Side-chain changes in a nanobody modelled against Cas2

Target, the CRISPR-associated endoribonuclease Cas2 from TACK group archaea: MQYILVYDVSEDDVRNKLRRLLEDYGAKRIQYSAFTAELEEPQLMEIMQKAERLLRGVNGSLIAIPVCSKDESKRISIGRRMEETTVF

Starting nanobody: EVQLQASGGGLVQAGGSLRLSCAASGRTSLISAFAWFRQAPGKEREFVTAIRAFSGSTSYTDSVKGRFTISRDNAKNTVYLEMNSLKPEDTAVYYCATQTLFVGNDPSNPSSYSYWGQGTQVTVSS

Co-folded model of the target and the binder:
């Protein structure tokens, strides 16, 4: 299933570790602190567990928003040069 | 698609004890935290305590620290709230709630909880 993964983390070192964690699971960046990923539920919960440990004692959060493939294909970027989140 | 059933409320004299239960059903694998909130008549809903599903670490609001204990039975997808040394100001409807697909360091924000139980009344008389 597709997920949008959004984090808000004040500590630079923790933010970098969280970004690396998401990239290790094949997530693709769509904004500075937002990623999209195709994940099975066990992989998602592994990410959430690891993220919880990284966030211990710091201000921050990670949310996963499930998006079905039908709704993902409807994404519209508004603004100037937009990031493309779809692969044709 | 998580359903929560809170139970164990009742009437108790000041200084007494109660144990609340919150049973979760449905897609419980997505739960990252359980919490208890309470709402007294005419007041805003307030955070009481939370337990993180992965680490088991706990948080308590100051007014209940040392008197209330949250615990979890992972095998039954049930959380408990042991309430000791109860005071009349503990009188409220107690709600259990879960965070799903969300992790963070601040468990007290009700907006971060996706599913809520119907609540159980706790009344503490003098």
């Amino acid at each position: 299933m597709q997920y949008i993964l959004v984090y808000d983390v004040s500590e630079d070192d923790v933010r970098n570790k969280l970004r690396r964690l998401l990239e290790d699971y094949g997530a693709k960046r769509i904004q500075y602190s937002a990623f999209t990923a195709e994940l099975e539920e066990p992989q998602l919960m592994e990410i959430m567990q690891k993220a919880e440990r990284l966030l211990r004692g710091v201000n921050g959060s990670l949310i996963a928003i499930p998006v079905c493939s039908k709704d993902e294909s409807k994404r519209i970027s508004i603004g100037r040069r937009m990031e493309e989140t779809t692969v044709f | 698609e998580v359903q929560l059933q809170a139970s164990g409320g009742g009437l108790v004299q000041a200084g007494g004890s109660l144990r609340l239960s919150c049973a979760a059903s449905g897609r419980t694998s997505l739960i990252s935290a359980f919490a208890w909130f309470r709402q007294a008549p005419g007041k805003e809903r307030e955070f009481v305590t939370a337990i993180r599903a992965f680490s088991g670490s706990t948080s308590y609001t100051d007014s209940v620290k040392g008197r209330f204990t949250i615990s979890r039975d992972n095998a039954k997808n049930t959380v408990y709230l042991e309430m000791n040394s109860l005071k009349p100001e503990d009188t409220a409807v107690y709600y259990c709630a879960t965070q799903t697909l969300f992790v963070g360091n601040d468990p007290s924000n009700p907006s971060s909880y996706s599913y809520w139980g119907q609540g159980t009344q706790v009344t503490v008389s003098s």

Residues are numbered sequentially along each chain, with no antibody numbering scheme. Every structure and effect on binding here was a computed estimate, and none was measured.

The site comprised a helical face of the target, from Glu41 to Leu55, the following loop, and a neighbouring strand region from Gly60 to Pro66. The binder's CDR1 (Arg27, Ser29, Leu30) met target Glu41, and its CDR2 (Arg52, Phe54) lay against the helix. CDR3 ran along the strand, with binder Leu101, Val103 and Asn105 making backbone hydrogen bonds to it. Each variant was compared with the parent, meaning the best design up to that point.

1. S29Q + R52K. In the binder, Ser29 hydrogen-bonded to target Glu41 and Arg52 rested against target Glu52. This form was predicted to grip the target more tightly and became the parent. Gln29 and Lys52 kept the same contacts, so the interface did not explain the gain, and neither change could be credited alone.

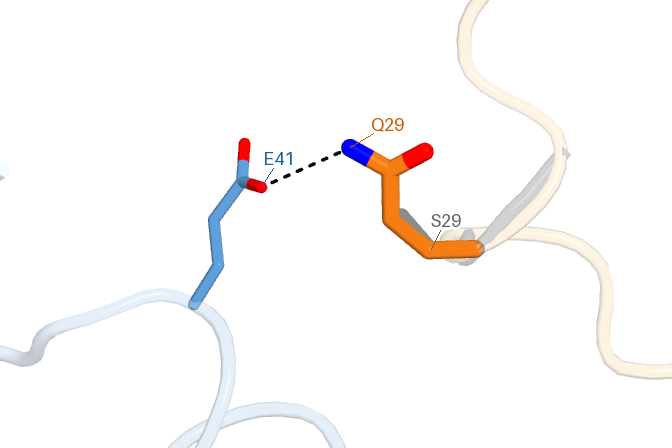
S29Q beside target Glu41, with the old side chain gray, the new one orange and target residues blue. In every panel, a dashed line is a polar contact in that particular model; the text goes by what most predictions agree on, which may be fewer bonds.

2. K52H + F54L + F102V. Lys52 touched target Glu52, Phe54 covered target Met45, Met48, Gln49 and Glu52, and Phe102 lay on target Ser61 and Ile63. The variant was classed as strongly affinity-reducing in the prediction. His52 still met Glu52, but Leu54 lost Met48 and Glu52, Val102 lost Ser61, and Gln29 released Glu41. New hydrogen bonds from the Leu54 backbone and binder Ser55 apparently could not replace the surface that the rings had covered.

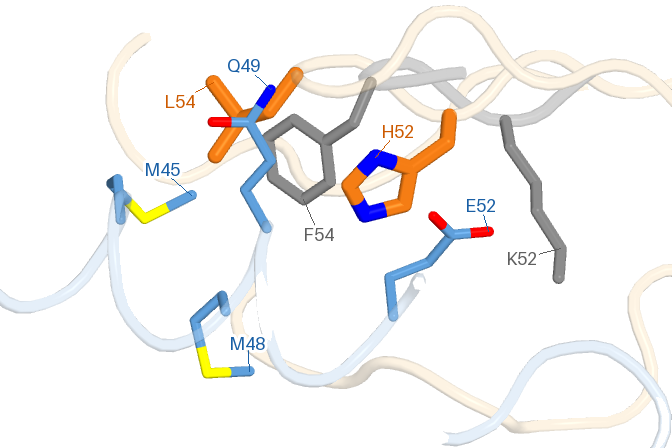
F54L and K52H with target Met45, Met48, Gln49 and Glu52.

3. L101D. Leu101 sat among target Leu44, Ala64 and Pro66, its backbone paired with Ala64. The predicted result was a large affinity loss. The binder no longer took up a reliable position, probably because burying a carboxylate among nonpolar groups strips it of water without offering a partner.

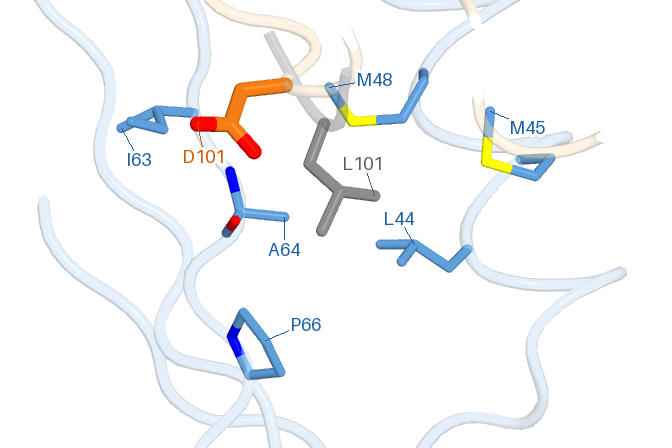
L101D laid onto the parent's pose, with target Leu44, Met48, Ala64 and Pro66.

4. L30R. Leu30 leaned on target Glu41. The L30R form was expected to hold the target about as tightly, and the parent stayed. Arg30 kept that contact, formed a salt bridge with Glu41 and hydrogen-bonded to target Tyr3. The cost of desolvating and ordering a long charged side chain may have cancelled the benefit.

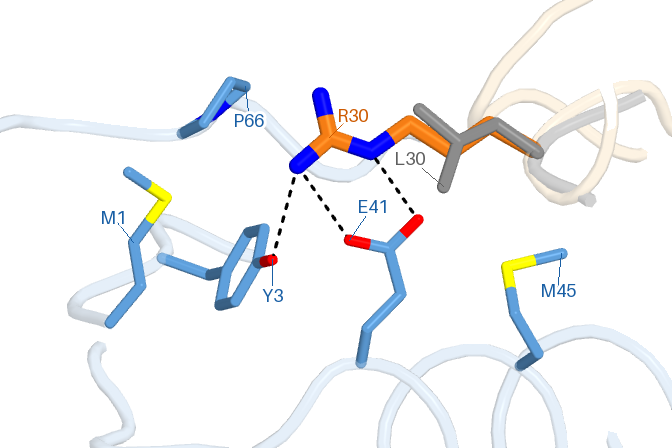
L30R with target Tyr3, Glu41 and Met45.

5. Q29S + L30R + S32T. Gln29 hydrogen-bonded to target Glu41, Leu30 rested on it, and Ser32 only grazed target Glu52. The prediction classed this variant as affinity-enhancing, and it became the parent. Ser29 kept the hydrogen bond, Arg30 engaged Tyr3 and Glu41, and binder Arg27 gave up its salt bridge to Glu41. Thr32 brushed Met45 and Glu52. Since L30R alone had made little difference, the gain presumably needed one or both accompanying changes.

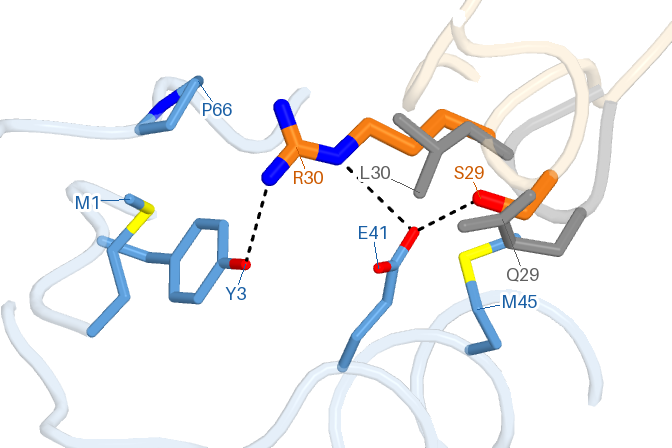
L30R and Q29S with target Tyr3 and Glu41.

6. S55T + F102D. Ser55 made only glancing contact with target Glu52, while Phe102 covered target Ser61 and Ile63. Predicted affinity fell sharply. Thr55 settled against Glu52 and hydrogen-bonded to it through its backbone, while Asp102 kept only Ile63. As with valine earlier, a smaller residue left part of the strand uncovered, a plausible cause although not an isolated one.

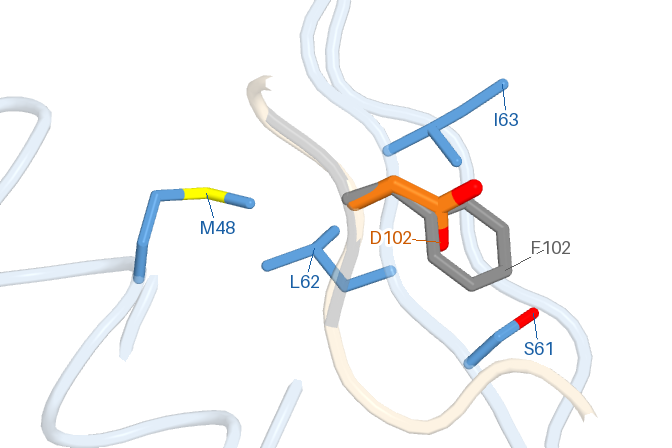
F102D with target Ser61, Leu62 and Ile63.

7. N105R. In this parent, Asn105 only skimmed the target from Leu55 to Gly60. The N105R form was modelled to grip less tightly and was dropped. Arg105 made a backbone hydrogen bond with Gly60, but its side chain found no steady partner. Repulsion from nearby target Arg56 was one possible reason.

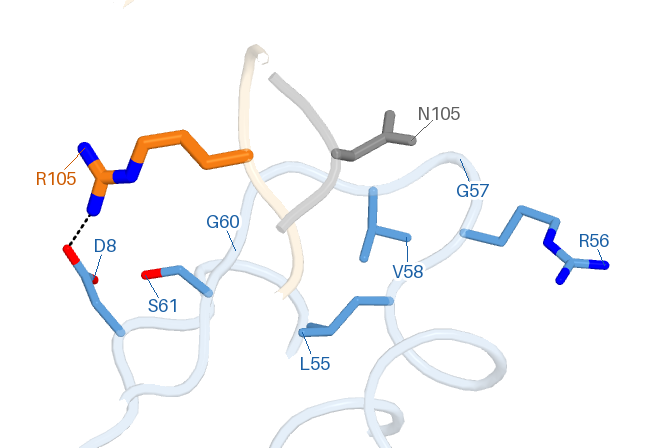
N105R with target Leu55, Arg56, Gly57, Val58 and Gly60.

8. R30Y + N105F. Arg30 bonded to target Tyr3 and Glu41, and Asn105 lay loosely by the target loop. The variant was predicted to be roughly affinity-neutral and was not kept. Tyr30 retained the Tyr3 hydrogen bond and rested on Glu41, whose salt bridge passed back to binder Arg27. Phe105 lay against Arg56 and Gly57. Both positions seemed to tolerate a ring, unless opposing effects had cancelled.

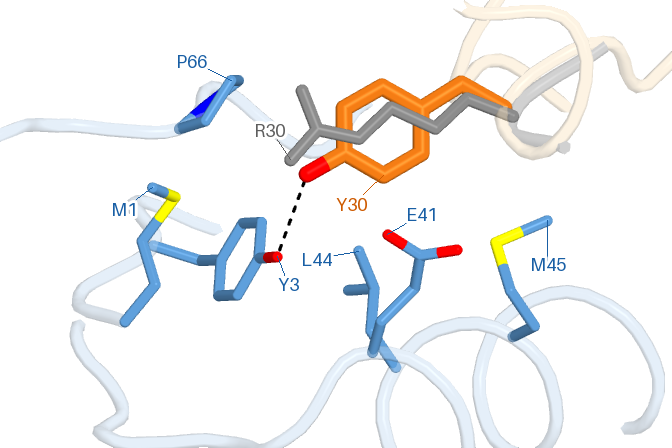
R30Y with target Tyr3, Glu41 and Met45.

9. T100V. Thr100, in CDR3, had no lasting contact with the target. The change gave a predicted affinity gain, and the variant became the parent. Val100 also stayed clear of the target. Elsewhere, Asn105 gained a hydrogen bond to the backbone of target Gly57, Arg30 traded its salt bridge for packing against Glu41, and Leu101 lost Pro66. Replacing a hydroxyl with a methyl may have steadied the binder's own loop, but the contacts did not establish this.

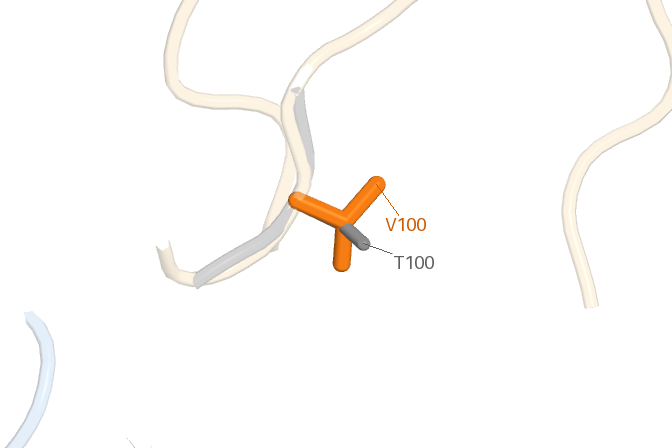
T100V, with no target residue close enough to be drawn.

10. T32Y + F54L. Thr32 brushed target Met45 and Glu52, and Phe54 spanned the helix from Met45 to Glu52. This form was computed to grip far less tightly. Tyr32 reached Glu52, but Leu54 had no steady contact, Lys52 left Glu52, and Ser29 lost its hydrogen bond. Arg30 regained its salt bridge with Glu41. Crowding by tyrosine, loss of the Phe54 ring, or both could have displaced CDR2.

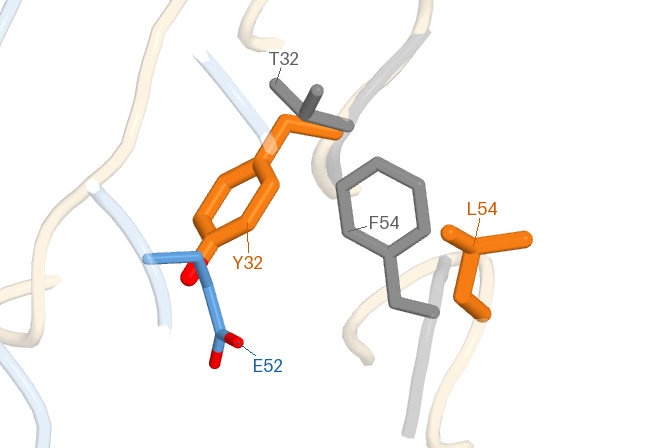
F54L and T32Y with target Glu52, the parent laid onto the new pose.

11. R30G + K52R. Arg30 lay against target Glu41, and Lys52 against target Glu52. The predicted classification was affinity-reducing. Gly30 scarcely reached Glu41 or Met45, and Phe54 lost touch with Glu52, although Arg52 formed a salt bridge there. Glycine may have cost packing and loosened CDR1. Arginine at 52 may also have contributed, which would agree with the first variant.

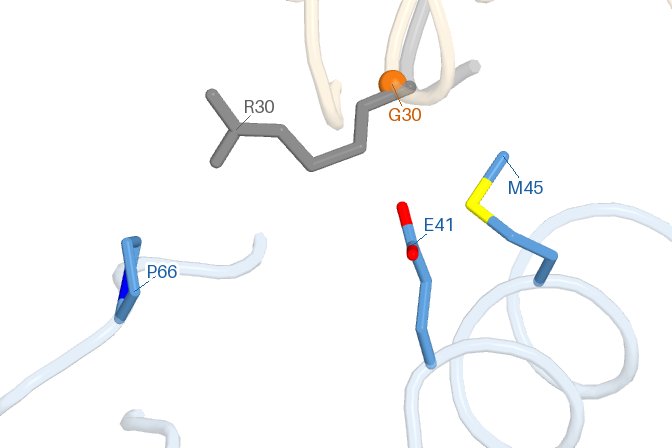
R30G with target Glu41, Met45 and Pro66.

12. F54H + L101W. Phe54 covered the target helix, and Leu101 fitted against target Leu44 and Ala64. The pair brought a large predicted loss of affinity. His54 held only Gln49, now with a hydrogen bond. Trp101 kept the backbone pairing and spread onto Glu41, Met45 and Met48, while Arg30 and Lys52 formed salt bridges and Asn105 lost its bond to Gly57. The added contacts probably could not offset a polar ring at 54, an oversized one at 101, or both.

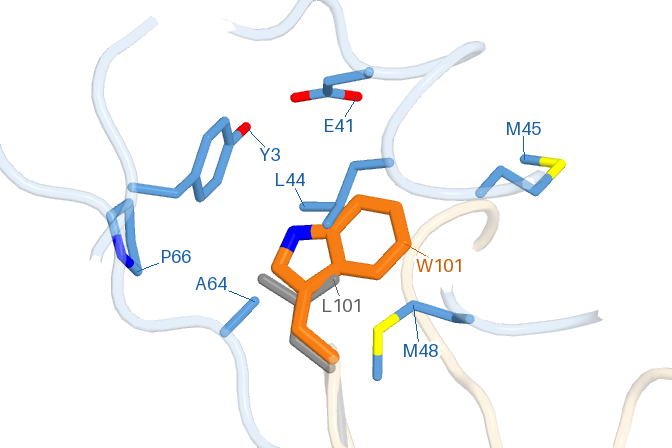
L101W with target Glu41, Leu44, Met45, Met48 and Ala64.

13. S55Y + V103T. Ser55 grazed target Glu52. Val103 nestled against target Met48, Ala51 and Glu52, its backbone paired with Leu62. This form was expected to hold the target much more weakly. No dependable arrangement of the complex emerged. Threonine has valine's shape but would bring a hydroxyl into a largely nonpolar site, and tyrosine might have crowded the helix.

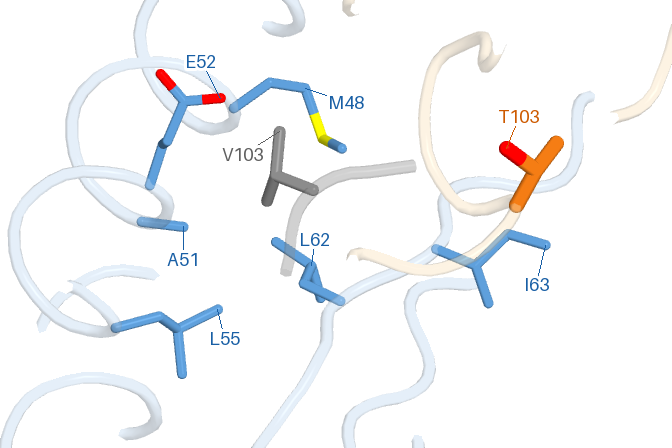
V103T laid onto the parent's pose, with target Met48, Ala51, Glu52 and Leu62.

14. S55A + L101F. Ser55 lay just within reach of target Glu52, and Leu101 contacted target Leu44 and Ala64. The prediction placed this variant as strongly affinity-reducing. Its placement on the target was uncertain. A rigid ring may have fitted poorly where leucine sat, though removal of the Ser55 hydroxyl could not be excluded as a cause.

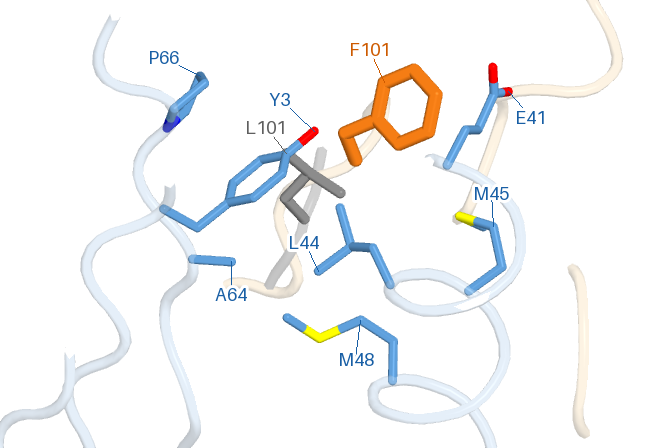
L101F with target Leu44, Met45, Met48, Ala64 and Pro66.

15. F54D + L101V. Phe54 rested on target Met45, Met48, Gln49 and Glu52, and Leu101 on target Leu44 and Ala64. Modelled affinity dropped steeply, and no convincing complex formed. Aspartate would put a negative charge beside the methionines and Glu52, while the shorter valine might not reach Leu44.

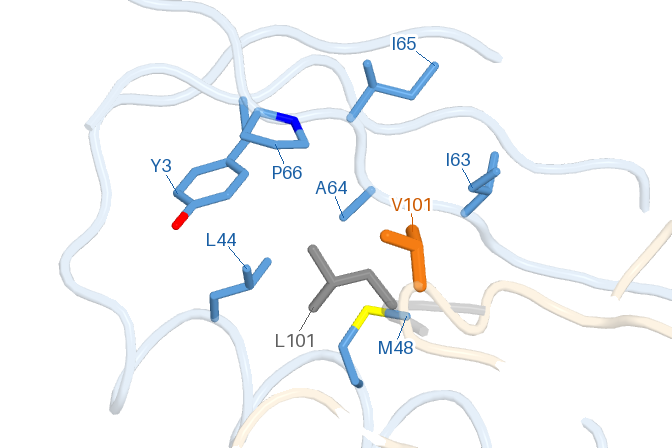
L101V laid onto the parent's pose, with target Leu44, Met48, Ile63 and Ala64.

16. S29W + L101F + G104S. Ser29 hydrogen-bonded to target Glu41, Leu101 met target Leu44 and Ala64, and Gly104 passed lightly over target Leu55, Gly60 and Ser61. The predicted grip was far weaker, with no settled binding position. Phe101 recurred from variant 14, which made it a suspect, but bulk at 29 or reduced backbone freedom at 104 could also have mattered.

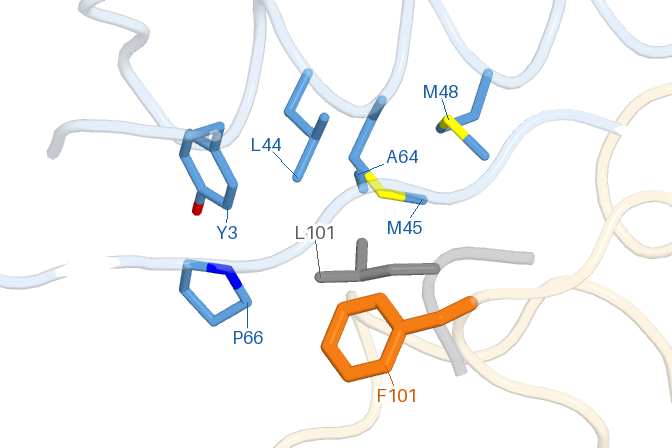
L101F with target Tyr3, Leu44, Met48, Ala64 and Pro66.

17. F54S + L101S. Phe54 lay across the target's Met45 and Met48, and Leu101 against its Leu44 and Ala64. The variant was computed to be severely affinity-reducing. The binder could not be placed with confidence, presumably because small polar side chains removed much of the hydrophobic surface it had buried.

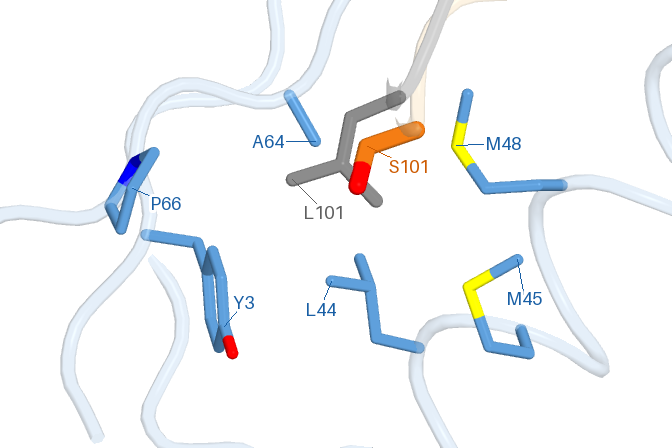
L101S laid onto the parent's pose, with target Leu44, Met48, Ala64 and Pro66.

18. R30K + L101I + G104L. Arg30 touched target Glu41, Leu101 touched target Leu44 and Ala64, and Gly104 skirted target Leu55, Gly60 and Ser61. The outcome was a large predicted affinity loss, again without a trustworthy pose. Lysine preserved the charge at 30. Isoleucine's branch near the backbone or leucine's bulk at 104 might have disturbed the strand pairing, but the effects were not separated.

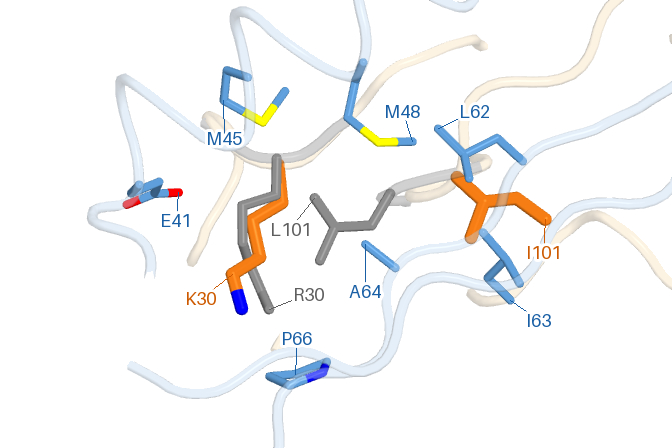
L101I and R30K laid onto the parent's pose, with target Glu41, Met48, Ile63 and Ala64.

The best design was variant 9, which differed from the start by L30R + S32T + R52K + T100V. It had a confidently modelled interface and was predicted to bind far better than the starting nanobody.

Final nanobody: EVQLQASGGGLVQAGGSLRLSCAASGRTSRITAFAWFRQAPGKEREFVTAIKAFSGSTSYTDSVKGRFTISRDNAKNTVYLEMNSLKPEDTAVYYCATQVLFVGNDPSNPSSYSYWGQGTQVTVSS

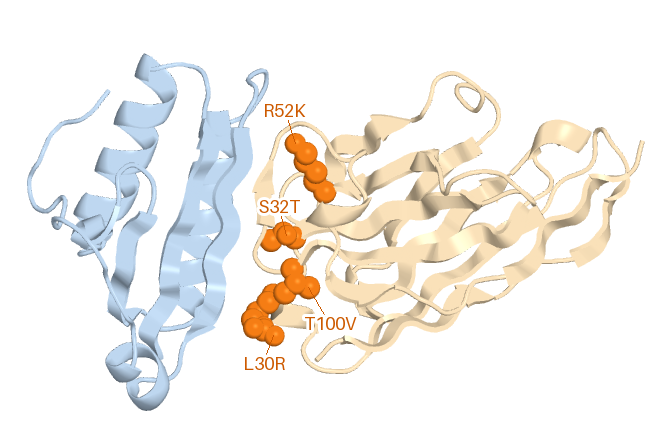
The final complex, with the target pale blue, the binder pale orange and the side chains that differ from the start as orange spheres.

The predictions favored a binder that paired its CDR3 backbone with target Leu62 and Ala64 and covered the adjoining nonpolar surface with closely fitting side chains. That meant leucine at binder position 101 against Leu44 and Ala64, phenylalanine at 102 over Ser61 and Ile63, valine at 103 against Met48 and Ala51, and phenylalanine at 54 across the helix. Every variant that altered one of these fared far worse, though only L101D was tested alone.

Around this core, the favored design offered target Glu41 a hydrogen bond from Ser29 and a substantial side chain at 30, set Lys52 against target Glu52, and reached the target loop with Asn105. It also carried Thr32 and, away from the target, Val100, the only change shown to help on its own.

The predictions argued against charge at 101, arginine at 105, and polar or reshaped side chains in the hydrophobic core. Changes to Ser55 and Gly104 appeared only in poorly rated combinations and remained unresolved. Extra salt bridges and hydrogen bonds were no reliable guide to predicted affinity, and they never made up for disturbing the core.